Client: The target is a DNA-binding response regulator from an Alphaproteobacteria bacterium.

Target sequence: MNNKVKKMRVLIIDQFDICREGMKAILLQMDEGCEFLEADTIEDGAALAASLDLDLIIIDLDVPEIGSIGMLHKIETSGLKDNIVLFSTLEDYAVMHKAYRMGISAFIAERTKKEITISVFQIVLAGGKYFSPEVISGIPYFESQSSTSRFLVTTEEAPILSKRQFDVLRLLAEGKPNKVIARELNIATGTVKVHIAGILKSLKATNRTQAVSIANHINIL

Starting nanobody sequence: QVKLEESGGGLVQAGGSLRLSCAASGSTFSINFIGWFRQAPGKEREFVADILWSGDITYYADSVKGRFTIYRDNYKNTVYLQMNSLKPEDTAVYYCNAVVGVIILEYWGQGTQVTVSS

Modelled complex:
Amino acid sequence: MNNKVKKMRVLIIDQFDICREGMKAILLQMDEGCEFLEADTIEDGAALAASLDLDLIIIDLDVPEIGSIGMLHKIETSGLKDNIVLFSTLEDYAVMHKAYRMGISAFIAERTKKEITISVFQIVLAGGKYFSPEVISGIPYFESQSSTSRFLVTTEEAPILSKRQFDVLRLLAEGKPNKVIARELNIATGTVKVHIAGILKSLKATNRTQAVSIANHINIL
Amino acid sequence: QVKLEESGGGLVQAGGSLRLSCAASGSTFSINFIGWFRQAPGKEREFVADILWSGDITYYADSVKGRFTIYRDNYKNTVYLQMNSLKPEDTAVYYCNAVVGVIILEYWGQGTQVTVSS
């Protein structure tokens, strides 16, 4: 038995036992020796953590009776100080801003794939911060299975881009030439040019550089 | 990768106004929030205001709400802080701050001095 190996210690705050079991399974993939503390509420979790050093604190923010701002207030006054990772659905900028300024280490959309979630935990354990675009930008997630329906909605008229147009735009933002974009997306170079033209029209941009700038301005990248 | 250059600070009488500017350059397309903090001598640096890079959403510290307005000039990569009804307690070095990327990085300007005299 190797008692000298430091085990990762994680507090999971979620009112539903089945959700906590799912999170434990993810954490055990990272560290088979992971130790868990579990609580239904911020108050109970803070009491459990009062005398312990924790590597992660994982909190489900979606408690309808309290609301996201109320939950952040409870966290802020709780004395919990370790690496806090929040899981949430869709939040406005007031919630996201408060979480960031409180020193929350990560803000993750609940629909995030397991592999990305593990990577986020590794980033946080390394001292980094991660705020999901879906949560931070308030991008509505459409139930439609069409990948062409996942786009940013702002308080003003937001441009609508197809999934393929978004894929092209993202690669444009990385500085990739049309031939590289065509190869990565497995489409013809002529098709890439058509998508770029549609992006320019939708964003009211005069060139690809301006399109990337506008897209960042309206937070769709 | 993002550089921030503040300007517009100076000396002003109480009740007066100033406009601070923060010009962002480099990889600005990844900016999430950009805004202002301030630090008075012997005090902790405190949040003042910020704005979503799109220019649509703003947030203010309670101490400045109603007096300060943050806004962005479309396509100039510049954020402004209009400071009205200035008080001596607004005296501080004002720092521009940009929050960038999904794996979050913060960038800071060098600061600009604002002094409000009685």
């Amino acid at each position: 038995m190797n008692n000298k190996v430091k085990k990762m210690r994680v507090l999971i705050i979620d009112q539903f036992d089945i959700c906590r079991e799912g999170m434990k399974a993810i954490l055990l993939q990272m560290d088979e020796g992971c130790e868990f503390l579990e609580a239904d509420t911020i108050e109970d979790g803070a009491a459990l953590a009062a005398s312990l050093d924790l590597d992660l604190i994982i909190i489900d923010l979606d408690v309808p009776e309290i609301g996201s701002i109320g939950m952040l207030h409870k966290i802020e006054t709780s004395g919990l100080k370790d690496n806090i990772v929040l899981f949430s659905t869709l939040e406005d900028y007031a919630v996201m801003h408060k979480a960031y300024r409180m020193g929350i280490s990560a803000f993750i959309a609940e629909r995030t794939k397991k592999e990305i979630t593990i990577s986020v935990f590794q980033i946080v354990l390394a001292g980094g911060k991660y705020f999901s675009p879906e949560v931070i930008s308030g991008i509505p997630y459409f139930e439609s299975q069409s990948s062409t329906s996942r786009f940013l909605v702002t308080t003003e008229e937001a441009p609508i881009l197809s999934k393929r147009q978004f894929d092209v735009l993202r690669l444009l933002a990385e500085g990739k030439p049309n031939k590289v974009i065509a190869r990565e997306l497995n489409i013809a170079t002529g098709t890439v040019k058509v998508h770029i033209a549609g992006i320019l029209k939708s964003l009211k941009a005069t060139n690809r550089t301006q399109a990337v700038s506008i897209a960042n301005h309206i937070n769709i990248l | 990768q993002v550089k921030l250059e503040e300007s517009g600070g100076g000396l002003v009488q109480a009740g007066g106004s100033l406009r601070l500017s923060c010009a962002a350059s480099g990889s600005t397309f990844s900016i999430n929030f950009i805004g202002w903090f301030r630090q008075a001598p012997g005090k902790e640096r405190e949040f003042v205001a910020d704005i979503l890079w799109s220019g649509d959403i703003t947030y203010y510290a309670d101490s400045v709400k109603g007096r300060f307005t943050i806004y962005r000039d479309n396509y100039k990569n510049t954020v402004y802080l209009q400071m009205n009804s200035l008080k001596p307690e607004d005296t501080a070095v004002y720092y521009c701050n940009a929050v960038v990327g999904v794996i979050i990085l913060e960038y800071w300007g060098q600061g600009t001095q604002v002094t409000v005299s009685s």

Consultant: Every structure discussed here is a computed model, and every binding outcome is a prediction rather than a measurement.

Client: Numbering sequentially along each chain, what does changing the binder's phenylalanine 33 to methionine do?

Consultant: Phe33, in CDR1, rests against the target's Tyr93. The replacement is predicted to weaken binding. The binder repositions, with Met33 meeting target His97 and Tyr100 instead. In this setting, those contacts may not make up for losing the ring against Tyr93.

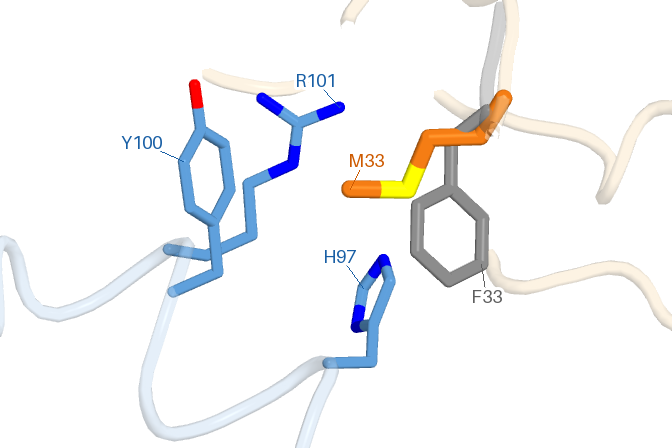
Phenylalanine 33 to methionine, with the old side chain in gray, the new one in orange, and target His97, Tyr100 and Arg101 in blue. Dashes in these pictures mark polar contacts in a single prediction; the description keeps to bonds found in a majority of the models.

Client: What about asparagine 32 to aspartate?

Consultant: Asn32, also in CDR1, has no consistent partner on the target. The variant ranks far lower, and its placement becomes uncertain. The added negative charge may be unwelcome, but the contacts do not explain the loss.

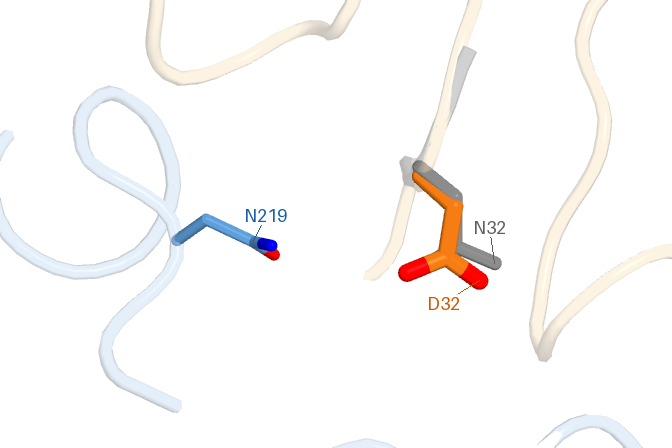
Asparagine 32 to aspartate, overlaid on the incumbent complex near target Asn219.

Client: And phenylalanine 33 to aspartate?

Consultant: This again removes the ring lying against target Tyr93. The predicted loss is large, with no reliable bound arrangement. A short, charged side chain is probably costly to bury against an aromatic surface.

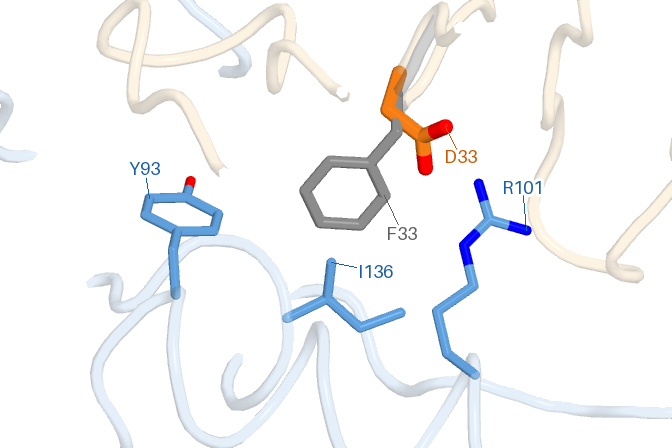
Phenylalanine 33 to aspartate, overlaid on the incumbent complex with target Tyr93, Arg101 and Ile136.

Client: How does aspartate 50 to tyrosine fare?

Consultant: Asp50, in CDR2, touches and hydrogen-bonds to target His97 and forms a salt bridge with target Arg101. Tyrosine is predicted to impair binding severely, and no dependable complex emerges. It cannot form that salt bridge, and its bulk probably crowds the site.

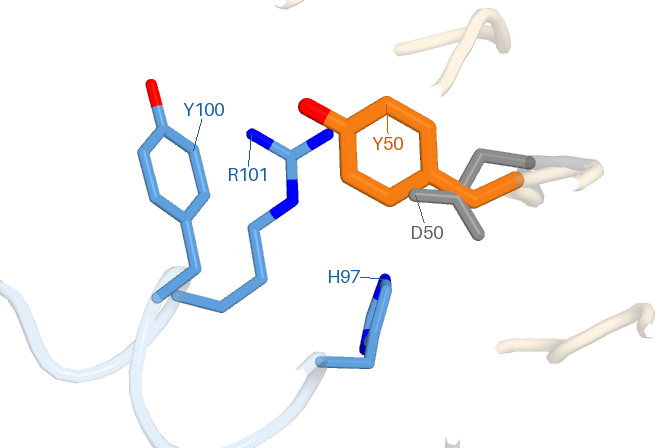
Aspartate 50 to tyrosine, overlaid on the incumbent complex with target His97, Tyr100 and Arg101.

Client: What happens with isoleucine 103 to proline?

Consultant: Ile103, in CDR3, sits against target Ile123. The predicted effect is strongly negative, leaving the binder without a clear placement. Its neighbors Val102 and Ile104 form backbone hydrogen bonds with target Phe131 and Lys129, so proline may distort that pairing as well as alter the hydrophobic contact.

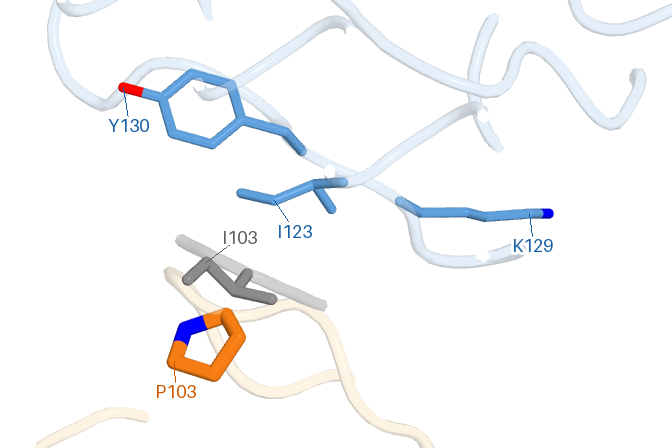
Isoleucine 103 to proline, overlaid on the incumbent complex with target Ile123, Lys129 and Tyr130.

Client: And leucine 52 to arginine?

Consultant: Leu52, in CDR2, leans on target Tyr93. The replacement is predicted to improve binding, and this variant displaces the starting design as the incumbent. Arg52 still meets Tyr93, plausibly because its long chain and flat, charged tip suit an aromatic ring. The binder also resettles: its Phe33 now touches target Met96, His97, Tyr100 and Arg101, while its Phe29 leaves target Val212. The gain may partly reflect this wider rearrangement.

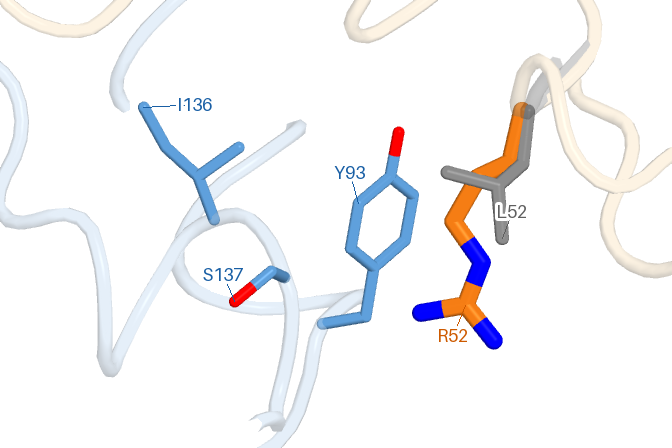
Leucine 52 to arginine, with the old binder superimposed on the new complex near target Tyr93, Ile136 and Ser137.

Client: What about combining phenylalanine 33 to serine, aspartate 50 to asparagine and isoleucine 103 to valine?

Consultant: Phe33 covers the patch just described, Asp50 engages target His97 and Arg101, and Ile103 meets target Ile123. The combination ranks far below the incumbent and has no trustworthy bound model. Shrinking two hydrophobic side chains and neutralizing a salt bridge partner could each hurt, but their shares cannot be separated.

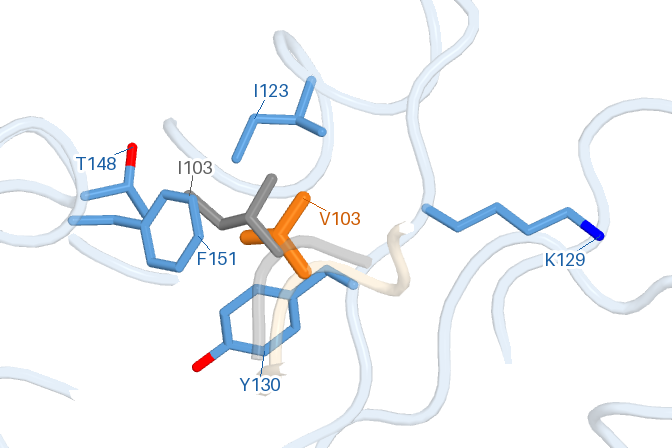
Isoleucine 103 to valine, overlaid on the incumbent complex with target residues including Ile123, Lys129 and Tyr130.

Client: How does tyrosine 59 to glutamine compare?

Consultant: Tyr59, in CDR2, lies across target Tyr93, Ala94 and His97 and hydrogen-bonds to the backbone of Ala94. Glutamine is predicted to weaken binding greatly. The binder moves, and Gln59 retains only His97. The broad ring and its hydroxyl seem to cover this helix in a way glutamine cannot.

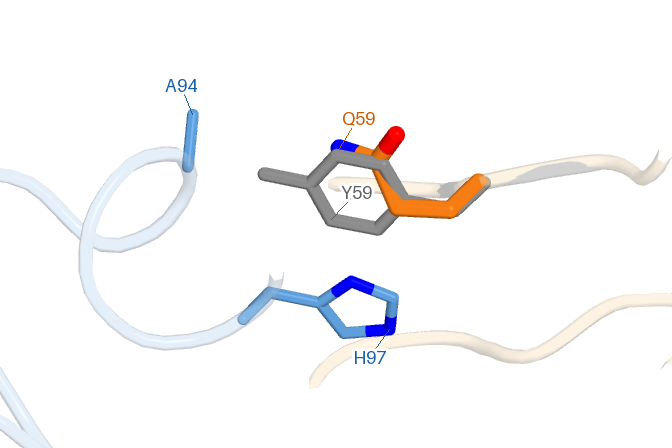
Tyrosine 59 to glutamine, with the old binder superimposed on the new complex beside target Ala94 and His97.

Client: What about phenylalanine 29 to serine, phenylalanine 33 to methionine and serine 54 to methionine together?

Consultant: Phe29 in CDR1 and Ser54 in CDR2 have no stable target contacts, while Phe33 touches target Met96, His97, Tyr100 and Arg101. The result is a predicted gain, and all three replacements carry forward. With the binder reoriented, Ser29 makes a backbone hydrogen bond to target His217, Met33 rests on target Tyr100, and Met54 reaches target Ile139, Gln210, Ser213 and Ile214. That long, flexible side chain may help by filling a new patch, though no single replacement can take the credit. Met33 alone ranks lower in the starting design, so either its effect depends on context or its companions outweigh it.

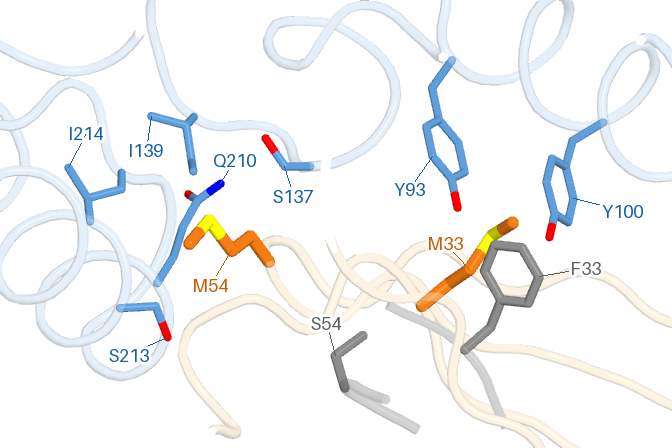
Phenylalanine 33 to methionine and serine 54 to methionine, with target residues including Tyr100, Ile139, Gln210, Ser213 and Ile214.

Client: And threonine 28 to isoleucine?

Consultant: Thr28, in CDR1, makes no lasting contact with the target. Predicted binding is essentially unchanged, so the incumbent stays. Ile28 finds no partner either, which probably explains the indifference.

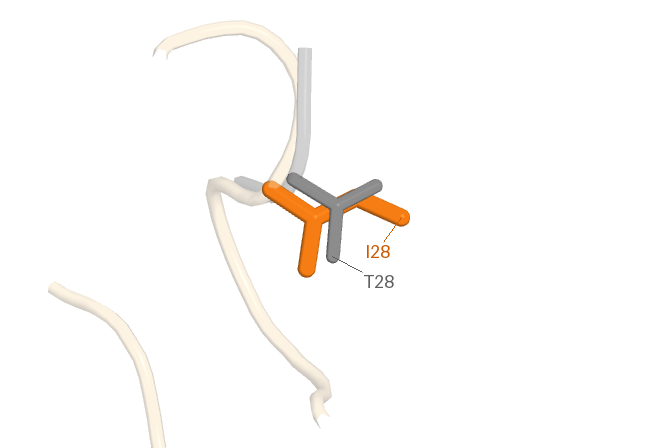
Threonine 28 to isoleucine, with no target residue close enough to draw.

Client: What does leucine 105 to valine do?

Consultant: Leu105, in CDR3, has no regular contact with the target. Valine is predicted to strengthen binding and joins the incumbent. Val105 also lacks a target partner, so the contacts offer no explanation. Its beta-branched side chain might favor an extended backbone next to Ile104, but that is conjecture.

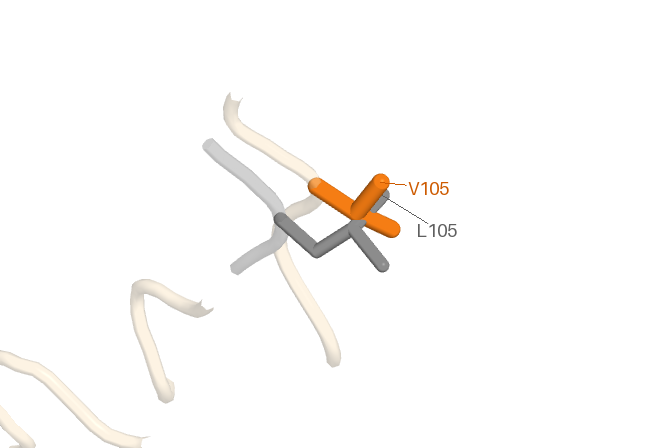
Leucine 105 to valine, with no target residue near enough to appear.

Client: How about isoleucine 103 to glutamine?

Consultant: Ile103 still lies against target Ile123. The variant ranks far lower and cannot be placed reliably. Taken with the proline result, this suggests that the site needs both a hydrophobic side chain and a backbone able to stay extended.

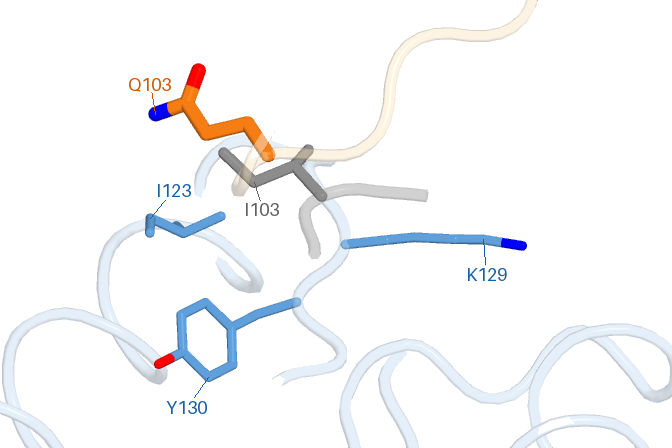
Isoleucine 103 to glutamine, with target Ile123, Lys129 and Tyr130.

Client: And isoleucine 31 to histidine?

Consultant: Ile31, in CDR1, only grazes target His217. The predicted effect is negative. His31 holds no steady contact, and the backbone hydrogen bond between binder Val102 and target Phe131 disappears. Ile31 may therefore matter indirectly, by supporting the shape of the binding loops.

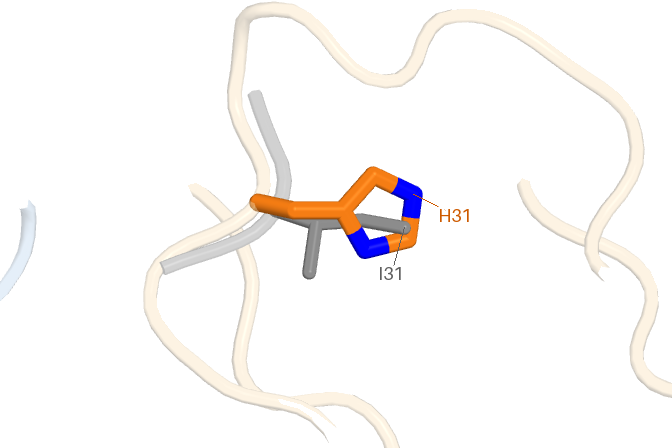
Isoleucine 31 to histidine, with the old binder superimposed on the new complex and no target residue close enough to draw.

Client: What happens with serine 29 to aspartate?

Consultant: Ser29 hydrogen-bonds through its backbone to target His217. The variant ranks about level with the incumbent and is not adopted. Asp29 keeps that bond, although binder Tyr59 loses touch with target Ala94. A bond made by the backbone plausibly tolerates either small side chain.

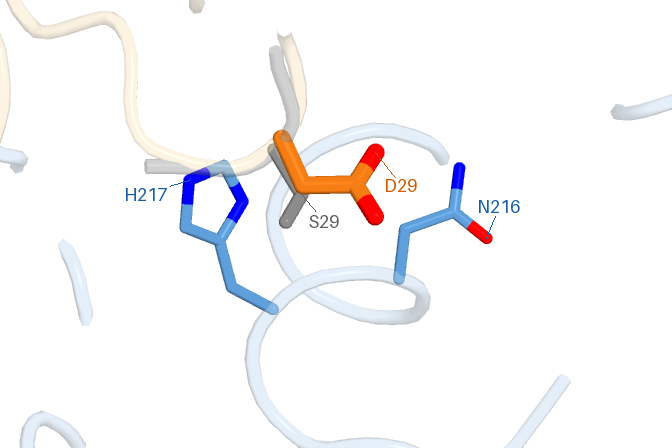
Serine 29 to aspartate, with target Asn216 and His217.

Client: What about serine 30 to threonine, isoleucine 31 to leucine and arginine 52 to lysine together?

Consultant: Ser30 and Ile31, in CDR1, brush target His217, and Arg52 rests on target Tyr93. The set is predicted to impair binding. Thr30 skims target Ile220, Leu31 has no stable partner, and Lys52 stays on Tyr93. As the binder shifts, its Met33 gains target Met96, but its Met54 loses target Ile139 and Ser213. That poorer fit may account for the loss, though which replacement causes it is unclear.

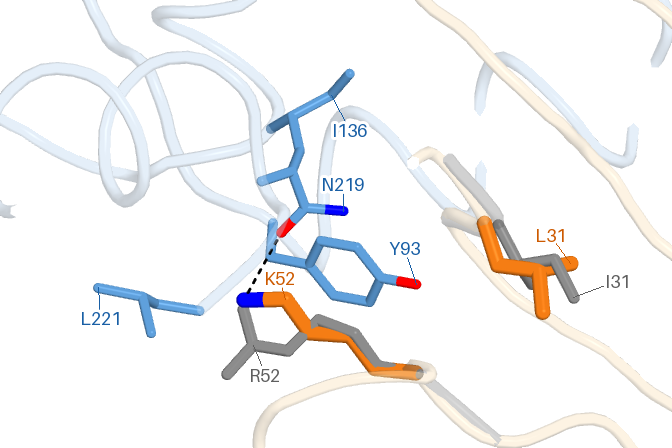
Arginine 52 to lysine and isoleucine 31 to leucine, with the old binder superimposed on the new complex near target Tyr93, Ile136, Asn219 and Leu221.

Client: And methionine 33 to leucine, tyrosine 59 to alanine and glutamate 106 to leucine?

Consultant: Met33 touches target Tyr100, Glu106 in CDR3 hydrogen-bonds to that same residue, and Tyr59 spans target Tyr93, Ala94 and His97. There is a large predicted loss, with no convincing bound arrangement. Removing the Tyr59 ring is a plausible cause, given the glutamine result there, but the lost hydrogen bond or a branched residue at 33 could also contribute.

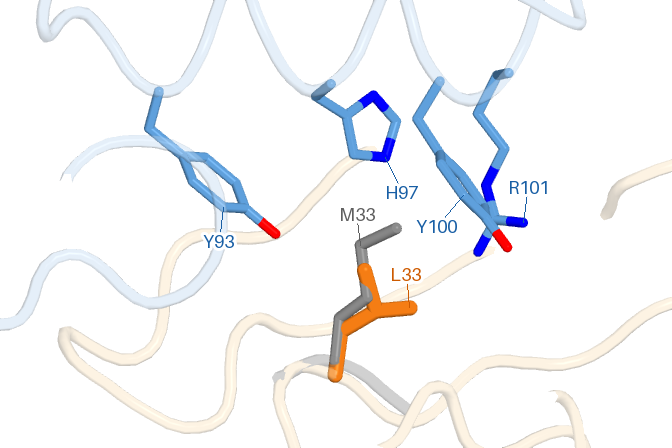
Methionine 33 to leucine, overlaid on the incumbent complex with target Tyr93, His97, Tyr100 and Arg101.

Client: How do methionine 33 to tyrosine, valine 102 to tryptophan and isoleucine 104 to tryptophan fare together?

Consultant: Met33 meets target Tyr100. In CDR3, Val102 touches target Tyr130 and Pro133, Ile104 touches target Tyr100, Lys129 and Phe131, and both pair with the target's backbone. This variant is predicted to weaken binding sharply, and its position on the target is unresolved. Three large rings probably overfill a close-fitting surface, though none can be blamed individually.

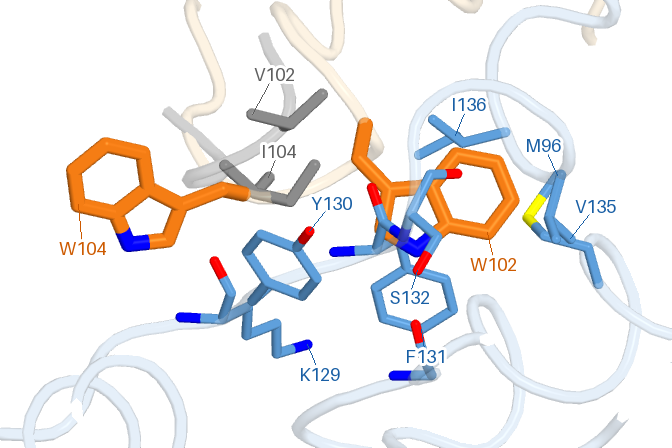
Valine 102 to tryptophan and isoleucine 104 to tryptophan, overlaid on the incumbent complex with target residues including Met96, Lys129, Tyr130 and Phe131.

Client: Which design ranks highest overall?

Consultant: It is the incumbent carrying phenylalanine 29 to serine, phenylalanine 33 to methionine, leucine 52 to arginine, serine 54 to methionine and leucine 105 to valine. It ranks far above the start, and its interface is predicted with confidence.

Final sequence: QVKLEESGGGLVQAGGSLRLSCAASGSTSSINMIGWFRQAPGKEREFVADIRWMGDITYYADSVKGRFTIYRDNYKNTVYLQMNSLKPEDTAVYYCNAVVGVIIVEYWGQGTQVTVSS

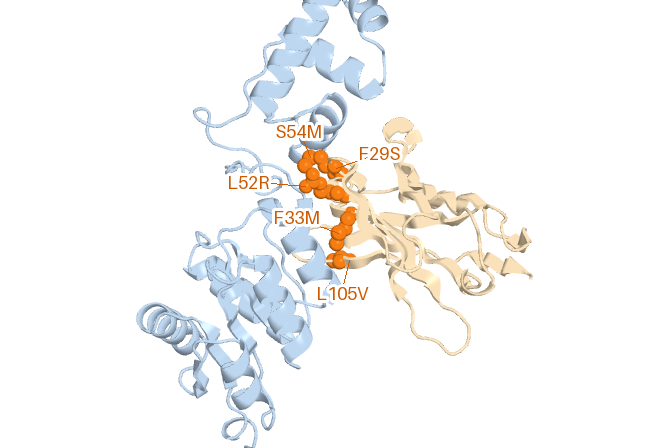
The whole final complex, with the target in pale blue, the binder in pale orange and the side chains that differ from the start as orange spheres.

Client: What does this target want from a binder?

Consultant: The predictions favor broad coverage of the target helix running through Tyr93, His97, Tyr100 and Arg101. On the binder, that means a small acid at 50 for the salt bridge, an aromatic ring at 59, arginine rather than leucine at 52, and a hydrophobic residue at 33, where the choice of phenylalanine or methionine may depend on context. Framework Phe37 and Phe47 lie against target Arg101, and Glu106 hydrogen-bonds to target Tyr100, though no variant isolates their roles.

They also favor branched aliphatic residues at binder positions 102 to 104, where CDR3 pairs with the backbone of target Lys129 and Phe131, followed by valine at 105. Binder Met54 and Ser29 extend the interface to target Ile139 and the helix from Gln210 to His217, although their predicted benefit comes as a set with Met33.

The predictions argue against aspartate at binder position 32 or 33, histidine at 31, tyrosine at 50, loss of the ring at 59, and proline or glutamine at 103. They likewise disfavor placing large aromatic side chains at 33, 102 and 104 together.